Student: The target is the PEP synthetase regulatory protein of Enterobacteriaceae, and the binder is a nanobody.

Target sequence: MILLGVSRCGKTPTSLYLAMQFGIRAANYPFIADDMDNLTLPTSLKPLQHKLFGLTIDPERLAAIREERRENSRYASLRQCRMEVAEVEALYRKNQIPCLNSTNYSVEEIATKILDIMGLNRRMY

Starting nanobody: QLQLVESGGGLVQAGGSMRLSCAASRNIDNFSMGWHRQAPGKQRELVAKIAGVNIIYADSVKGRFTISRDNTKNTVYLQMNSLKVEDTAVYYCAAIEWDTVRTYWGQGTQVTVSS

Co-folded model of the target and the binder:
């Protein structure tokens, strides 16, 4: 499985939880700021489309998480967060990538929901 | 709220083919769609699931069954080939909404494979 999403949306803790609790290998694909203008599915991911799962997050929540580290970019960071979230959500829709909004869920809940949405078996049972 | 109605079940000889259909009451773009089955005295088991472009089959049906969907008709299909007596079961259509993980079930359609 390959987790997609903006920086700070919960990809890394979710992939770790999937590996440690369920034995599911989950790689992260990082979209960087330079890729956000006219975001498209990278050519390297096209043969792997059956393995993709998208995480999204409310832009205001994303801005709050990112601002805890950089207080001097408040205006630009919210506008940037809205743009990044819109671009990844459009990518998910265009490519029929199953996705989940992480804003109000724990890592444990997100991982369980991914298993159910994708139809993956829990190795512990 | 989503309603699912299965059709296409019935009696078929071993080695035969059958196609099941599942009509959804509304758009299914943001749903994982699947087929489960329950044989007499057994627990319900996953047969096939389609999540966007991702497709998963139970090992017992790989190479014989094909799941597909037509989102313009809000319909999911299960093409069953090379049927065996052990495929005899009630087949259920299932849908899982991506945001909520709410699961919706159809009422089921009987598939009986005779020797």
């Amino acid at each position: 499985m390959i987790l997609l999403g903006v920086s700070r949306c919960g990809k890394t803790p979710t992939s770790l939880y999937l590996a440690m609790q369920f034995g599911i290998r989950a790689a992260n694909y990082p979209f960087i700021a330079d890729d956000m203008d006219n975001l498209t599915l990278p050519t390297s991911l096209k043969p792997l489309q059956h393995k993709l799962f998208g995480l999204t997050i409310d832009p205001e929540r994303l801005a709050a998480i990112r601002e805890e580290r950089r207080e001097n970019s408040r205006y630009a960071s919210l506008r940037q967060c809205r743009m990044e979230v819109a671009e990844v959500e459009a990518l998910y829709r265009k490519n029929q990538i199953p996705c989940l909004n992480s804003t109000n869920y724990s890592v444990e809940e997100i991982a369980t929901k991914i298993l159910d949405i994708m139809g993956l078996n829990r190795r512990m049972y | 709220q989503l309603q699912l109605v299965e059709s296409g079940g019935g009696l078929v000889q071993a080695g035969g083919s059958m196609r099941l259909s599942c009509a959804a009451s509304r758009n299914i773009d943001n749903f994982s769609m699947g087929w489960h089955r329950q044989a007499p005295g057994k627990q319900r088991e996953l047969v096939a699931k389609i999540a966007g472009v991702n497709i998963i089959y139970a090992d017992s049906v790989k190479g014989r069954f094909t799941i597909s969907r037509d989102n313009t008709k809000n319909t999911v299909y299960l093409q069953m080939n090379s049927l065996k007596v052990e495929d005899t079961a009630v087949y259920y259509c299932a849908a899982i909404e991506w945001d909520t993980v709410r699961t919706y079930w159809g009422q089921g359609t009987q598939v009986t494979v005779s020797s």

How does this design sit on the target?

Tutor: Every structure and outcome here is a computed prediction, unconfirmed by experiment. Numbering runs sequentially along each chain, without an antibody scheme.

All three binding loops take part. In CDR1, Ser32 hydrogen-bonds to the backbone of target Ile117. In CDR2, Lys49 bonds to the backbone of target Asp116 and, like Ile56, rests against target Gly119. Val53 lies against target Gln49 and His50, while Asn54 bonds to that histidine's backbone and touches target Met118. In CDR3, Trp98 covers target Ile97, Pro98 and Ile117, and Val101 meets target Lys113 and Ile117.

Each variant is compared with the parent sequence, meaning the best design so far.

Student: What happens with methionine in place of Ser32?

Tutor: It underperforms badly in silico. Serine's small hydroxyl reaches the backbone of target Ile117, near the end of a helix, whereas with methionine the nanobody cannot be placed reliably. The longer side chain lacks that hydroxyl and probably needs more room than it has.

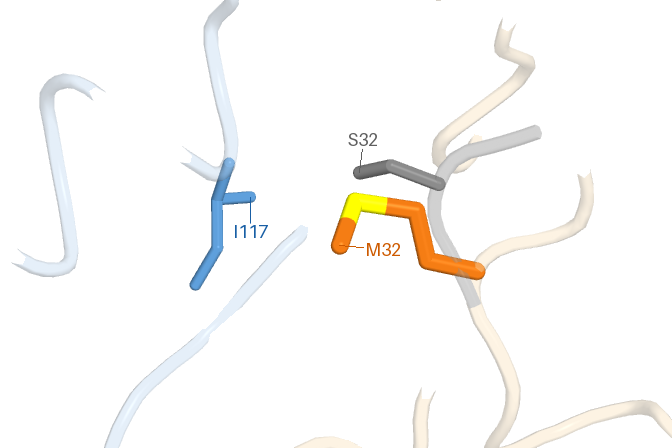
Methionine in place of Ser32 is shown near target Ile117, with the old side chain gray, the new one orange and the target blue. Dashes in these pictures mark polar contacts in a single prediction; the text follows the consensus of the predictions, so the two can differ.

Student: And serine in place of Gly52, in CDR2?

Tutor: That comes out behind in the prediction. Glycine only grazes target Gln96, and the variant has no dependable binding arrangement, so the contacts leave the loss unexplained.

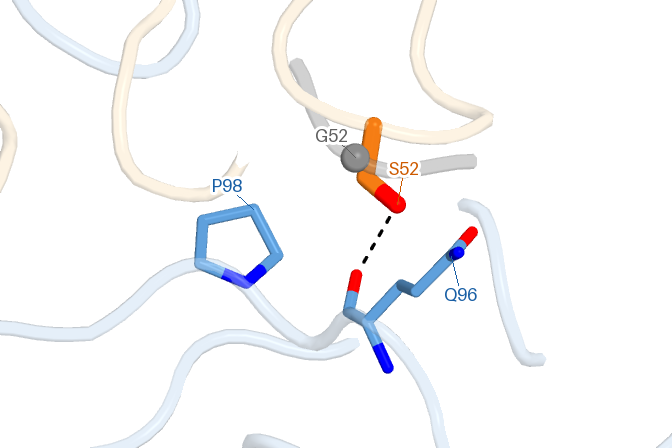
Serine in place of Gly52 appears with target Gln96 and Pro98.

Student: What about histidine in place of Lys49?

Tutor: It is predicted to be very damaging. Lysine's long, flexible chain bonds to the backbone of target Asp116 and lies along Gly119. The variant's placement is uncertain, but histidine, shorter and mostly uncharged, plausibly cannot make the same bond.

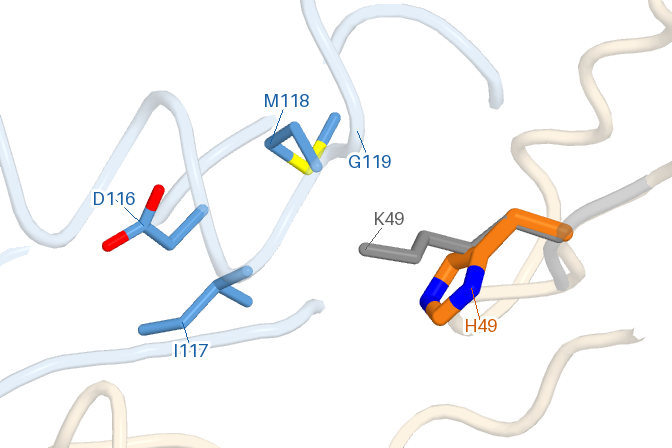
Histidine in place of Lys49 is laid onto the parent's pose beside target Asp116 through Gly119.

Student: How does tryptophan in place of Ile56 fare?

Tutor: By the model, it is less likely to bind. Isoleucine rests against target Gly119, in the loop after the helix, and no convincing complex emerges with tryptophan. Both are hydrophobic, so the ring's size or shape may be the difficulty.

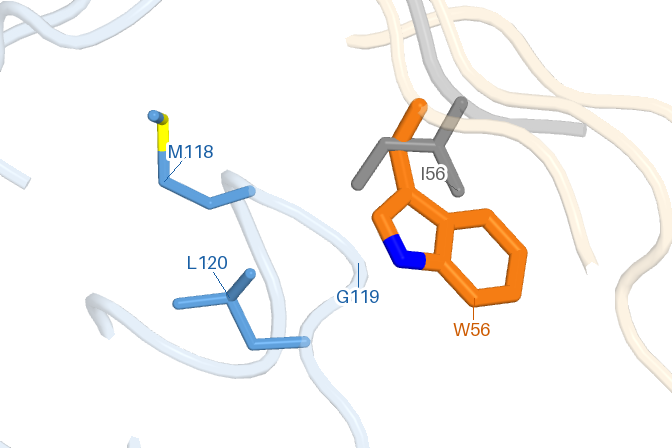
Tryptophan in place of Ile56 is drawn with target Met118, Gly119 and Leu120.

Student: What does arginine in place of Asn54 do?

Tutor: It far outperforms the parent sequence in silico and is carried forward. Asparagine bonds to the backbone of target His50 and touches Met118. Arginine lies against both and moves the hydrogen bond to the Met118 backbone. Its length seems to suit this spot, with the stem supplying contact surface and the polar tip reaching the helix end.

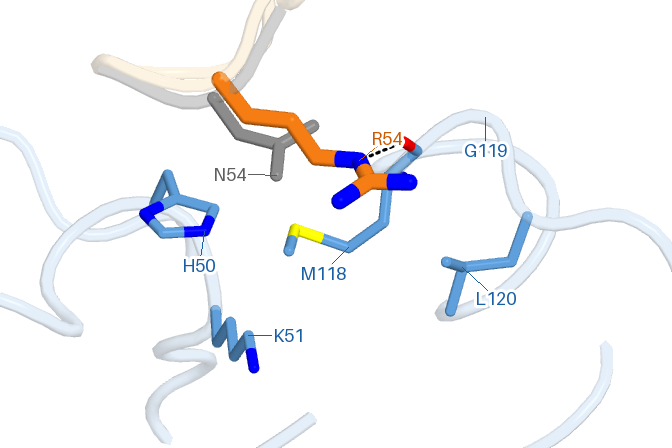
Arginine in place of Asn54 is shown among target residues including His50 and Met118.

Student: Suppose we put tyrosine in place of Arg54 and aspartate in place of Ile56.

Tutor: The pair comes out far behind in the prediction. Tyrosine keeps both interactions with target Met118 but loses His50, as does binder Val53. Aspartate trades the contact with target Gly119 for a salt bridge to Arg123. Binder Ser32, Lys49 and Ala51 also gain contacts, so added interactions do not guarantee improvement. Losing His50 may matter, but neither substitution can be blamed alone.

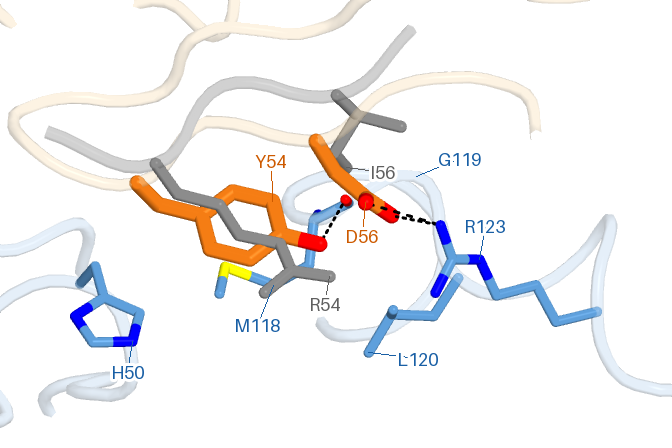
Tyrosine in place of Arg54 and aspartate in place of Ile56 appear with target His50, Met118, Gly119 and Arg123.

Student: In CDR3, what about glycine in place of Val101?

Tutor: It is predicted to be advantageous and joins Arg54 in the parent sequence. Valine's side chain touches target Lys113 and Ile117, whereas glycine hydrogen-bonds to Lys113 through its own backbone. Binder Ser32 and Ile96 now press against target Ile117, while Trp98 leaves it and gains target Gln96. Removing the side chain probably lets the loop settle closer to the helix.

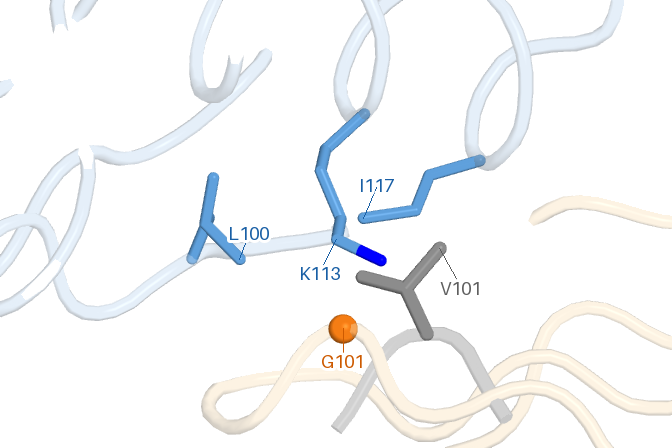
Glycine in place of Val101 is drawn with target Leu100, Lys113 and Ile117.

Student: And phenylalanine in place of Ser32, together with aspartate in place of Thr100?

Tutor: That variant is far less likely to bind, by the model. In the parent sequence, Ser32 bonds to and nestles against target Ile117, and the Thr100 backbone bonds to target Tyr105. The variant has no trustworthy placement. Crowding by the ring is plausible, although the new charge could also contribute.

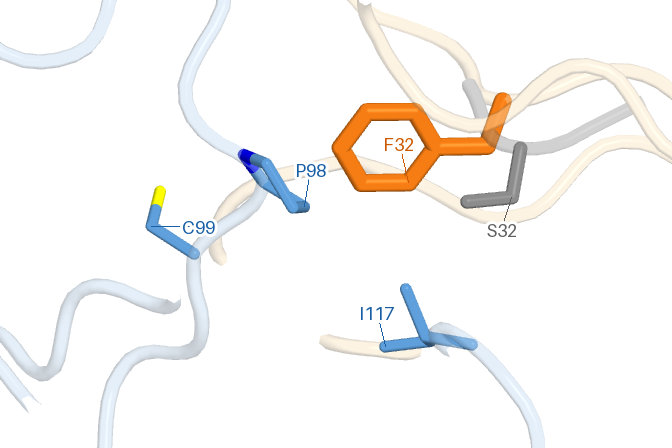
Phenylalanine in place of Ser32 is shown beside target Ile117.

Student: What happens with valine in place of Thr100?

Tutor: It is predicted to be tolerated, without gain, so threonine stays. The bond to target Tyr105 comes from the binder's backbone and survives. Valine has threonine's shape without its hydroxyl, suggesting that group contributes little.

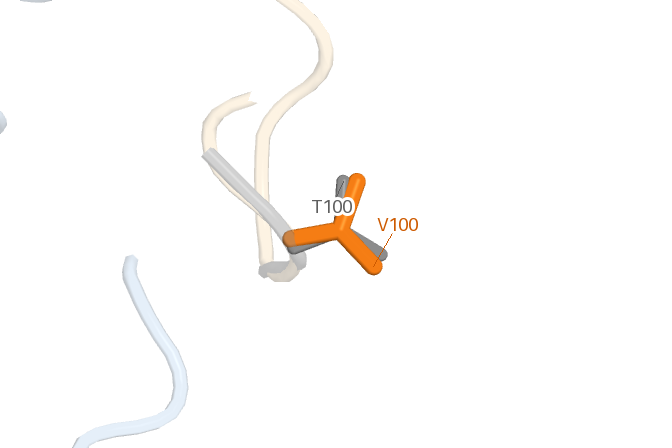
Valine in place of Thr100 is shown, with no target residue near enough to draw.

Student: Back in CDR2, how about tyrosine in place of Ala51?

Tutor: It underperforms in silico. Alanine just brushes target Pro98, Ile117 and Met118. Tyrosine makes fuller contact with Pro98 and Met118 and bonds to the Met118 backbone. However, binder Arg54 loses its own bond there, and Val53 loses target Gln49 and His50. The ring appears to gain at its neighbours' expense.

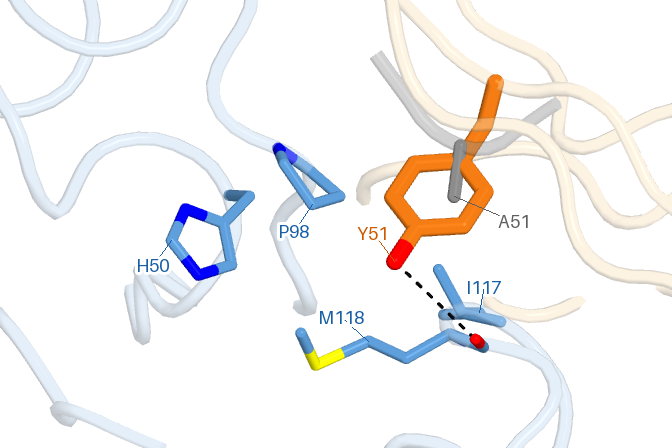
Tyrosine in place of Ala51 appears with target His50, Pro98, Ile117 and Met118.

Student: What does serine in place of Asp99 do in CDR3?

Tutor: It comes out level in the prediction and is not kept. Both residues form backbone-to-backbone hydrogen bonds with Cys99 and Asn101 on a target strand. Serine removes a negative charge near target Glu89, and binder Val53 gains contact with target Gln96, yet relieving that repulsion apparently achieves little by itself.

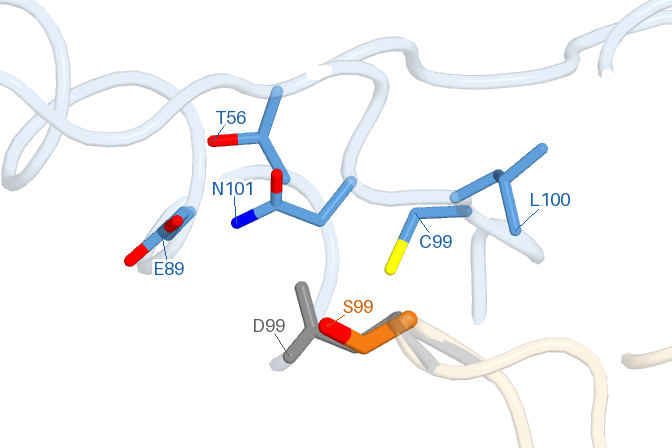
Serine in place of Asp99 is drawn with target Glu89, Cys99 and Asn101.

Student: And tryptophan in place of Gly52?

Tutor: That is predicted to be severely damaging. Glycine skims target Gln96 and Pro98, while tryptophan lies against Pro98 and Met118, and the nanobody shifts. Binder Trp98 regains target Ile117, but Arg54 loses both interactions with target Met118, and Val53 loses target Gln49. The bulk seems to lever CDR2 out of position.

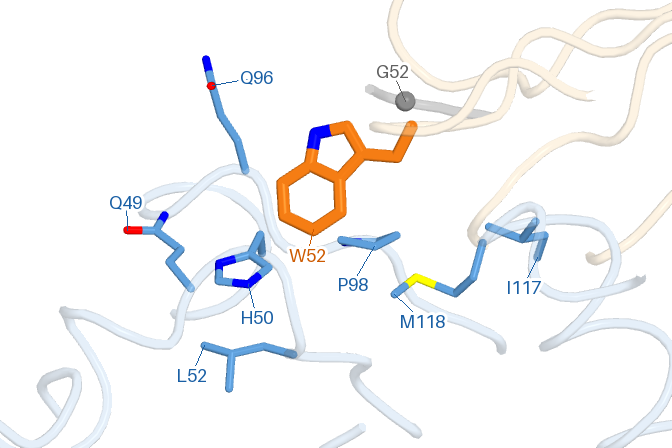
Tryptophan in place of Gly52 is shown near target Gln49, Gln96, Pro98 and Met118, with the old binder laid onto the new pose.

Student: How does serine in place of Gly52 fare in the current parent sequence?

Tutor: This time it is predicted to be tolerated, though with no advantage, so glycine remains. Where glycine makes only glancing contact, serine bonds to the backbone of target Gln96 and touches Pro98, and binder Ala51 settles against target Met118. The same substitution sets the starting design back, so perhaps Arg54 and Gly101 steady the interface enough to accommodate it.

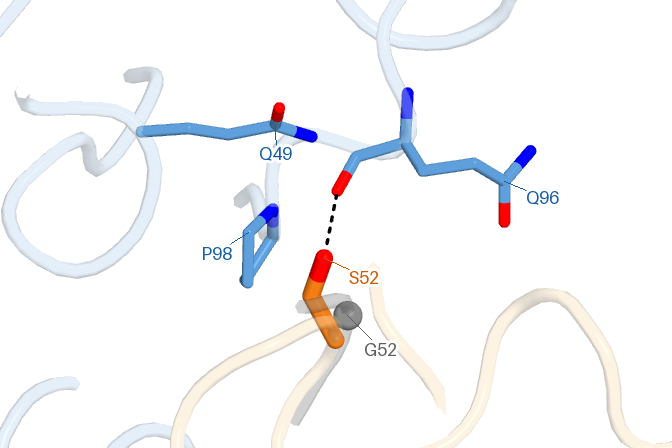
Serine in place of Gly52 appears with target Gln49, Gln96 and Pro98.

Student: What about leucine in place of Trp98?

Tutor: It falls far behind in the prediction. Tryptophan spans target Gln96, Ile97, Pro98 and Cys99, but leucine reaches only Pro98. New contacts from binder Leu46, Lys49 and Val53 do not compensate. This stretch seems to need the breadth of the ring as well as its hydrophobic character.

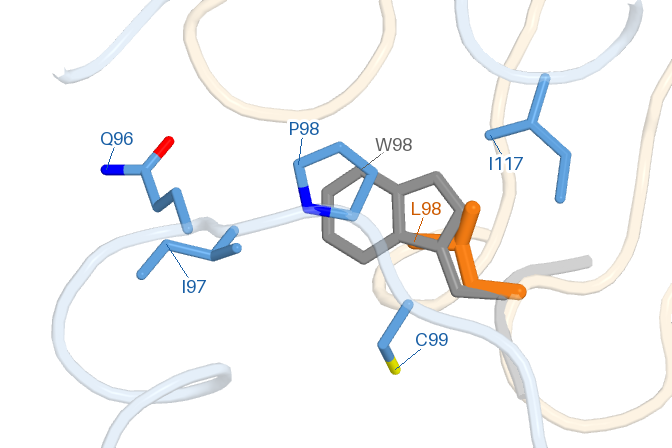
Leucine in place of Trp98 is drawn with target Gln96 through Cys99 and Ile117.

Student: And threonine in place of Asp99?

Tutor: It roughly matches the parent sequence in silico and is not adopted. The backbone bonds to target Cys99 and Asn101 persist. As with serine, removing the charge near target Glu89 brings no evident benefit.

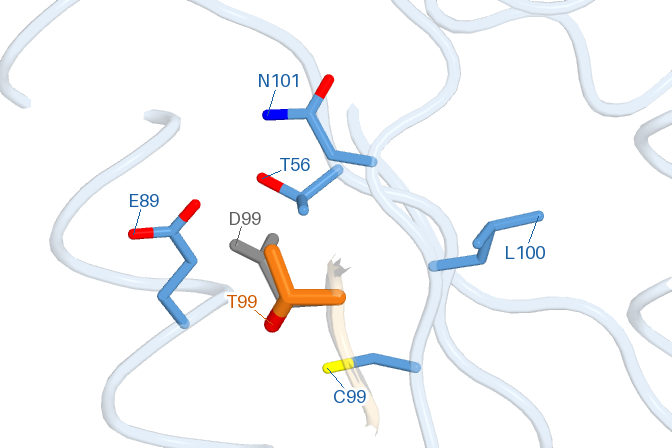
Threonine in place of Asp99 is shown with target Glu89, Cys99 and Asn101.

Student: What happens with asparagine in place of Ile96, also in CDR3?

Tutor: By the model, binding becomes much less likely. Isoleucine leans on target Asp116 and Ile117, and the variant finds no reliable position. Asparagine is similar in size but polar, so it probably makes a poor partner for the hydrophobic Ile117.

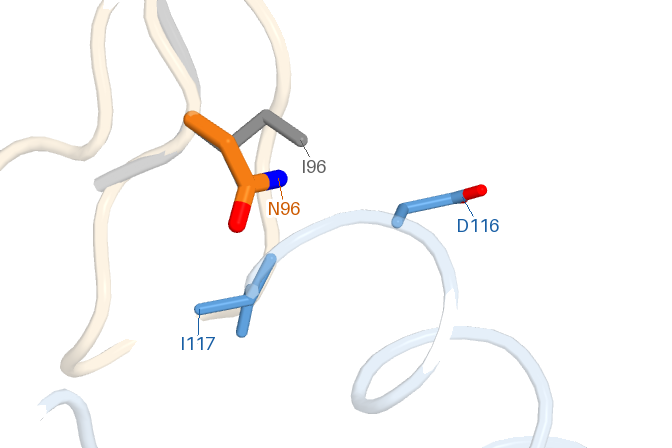
Asparagine in place of Ile96 is laid onto the parent's pose beside target Asp116 and Ile117.

Student: Suppose we put valine in place of Ile56 and leucine in place of Asp99.

Tutor: The pair comes out ahead in the prediction, and both enter the parent sequence. Position 56 only brushes target Met118 and Gly119, before and after. Leucine keeps the backbone bonds to the target strand, removes the charge near Glu89 and lies against target Cys99, a contact that binder Trp98 gives up. Since serine and threonine also remove the charge without benefit, leucine's hydrophobic contact is a plausible explanation, but no variant separates it from the valine.

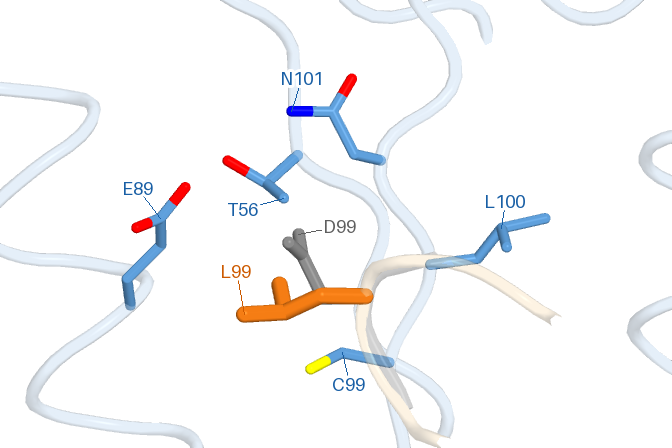
Leucine in place of Asp99 appears with target Glu89, Cys99 and Asn101.

Student: How about methionine in place of Ser32 with serine in place of Val53?

Tutor: That underperforms by a wide margin in silico. In the parent sequence, Ser32 holds target Ile117 and Val53 rests on target Gln49 and His50, while the variant's arrangement is unresolved. Methionine alone is very damaging in the starting design and might account for this, leaving the effect at position 53 unknown.

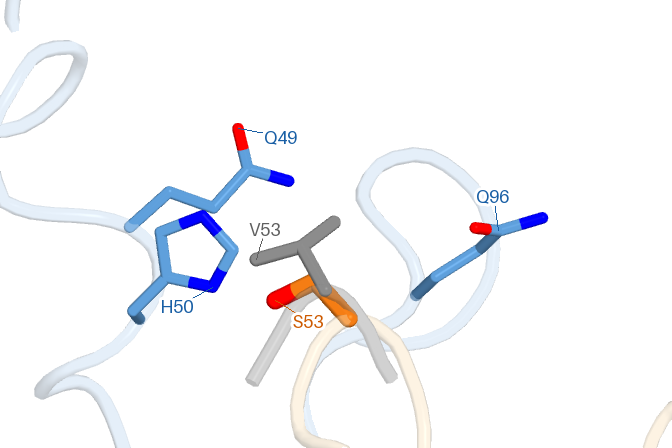
Serine in place of Val53 is drawn with target Gln49, His50 and Gln96.

Student: What does lysine in place of Gly101 do?

Tutor: It is predicted to be highly damaging. Glycine's backbone bonds to target Lys113, and no credible complex emerges with lysine. A long side chain probably obstructs the close approach, as valine seems to, and would also bring a positive charge near Lys113.

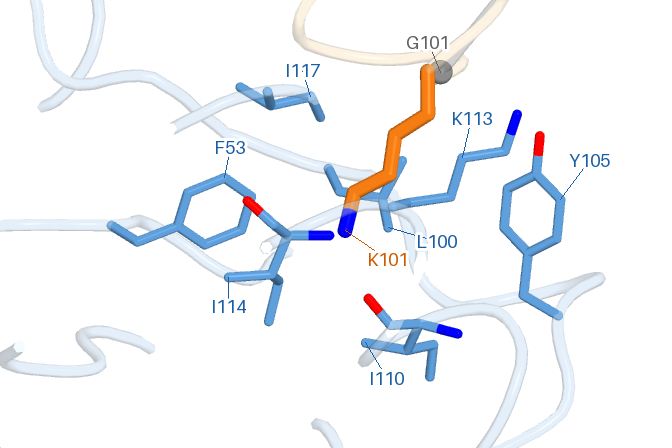
Lysine in place of Gly101 is laid onto the parent's pose among target residues including Tyr105, Lys113 and Ile117.

Student: Which design is best overall?

Tutor: The one with arginine in place of Asn54, valine in place of Ile56, leucine in place of Asp99 and glycine in place of Val101. It far outperforms the start in silico, and its interface is predicted with confidence.

Final nanobody: QLQLVESGGGLVQAGGSMRLSCAASRNIDNFSMGWHRQAPGKQRELVAKIAGVRIVYADSVKGRFTISRDNTKNTVYLQMNSLKVEDTAVYYCAAIEWLTGRTYWGQGTQVTVSS

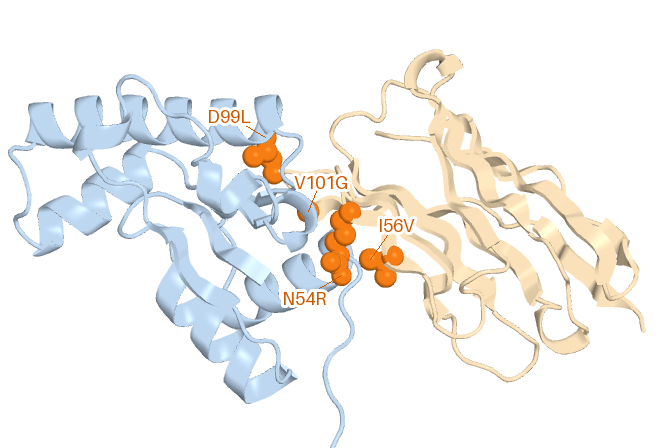
The final complex shows the target in pale blue and the binder in pale orange, with side chains that differ from the start as orange spheres.

Student: So what does this target want from a binder?

Tutor: The predictions favor hydrogen bonds to the target's backbone, supported by close hydrophobic contact. At the helix end, binder Lys49, Ser32 and Arg54 bond to target Asp116, Ile117 and Met118 respectively, which suggests long, basic side chains at 49 and 54 and a small hydroxyl at 32. Val53 adds contact with target Gln49 and His50.

In CDR3, they favor hydrophobic Ile96 against the helix, the broad Trp98 ring around target Pro98, and glycine at 101. Binder positions 99 and 100 bond through their backbones and accept some variety, with leucine at 99 favored alongside valine at 56.

They argue against bulk at binder positions 32, 51, 52, 56 and 101, histidine at 49, a polar residue at 96 and a smaller one at 98. A new contact is unlikely to help if it displaces those its neighbours already make.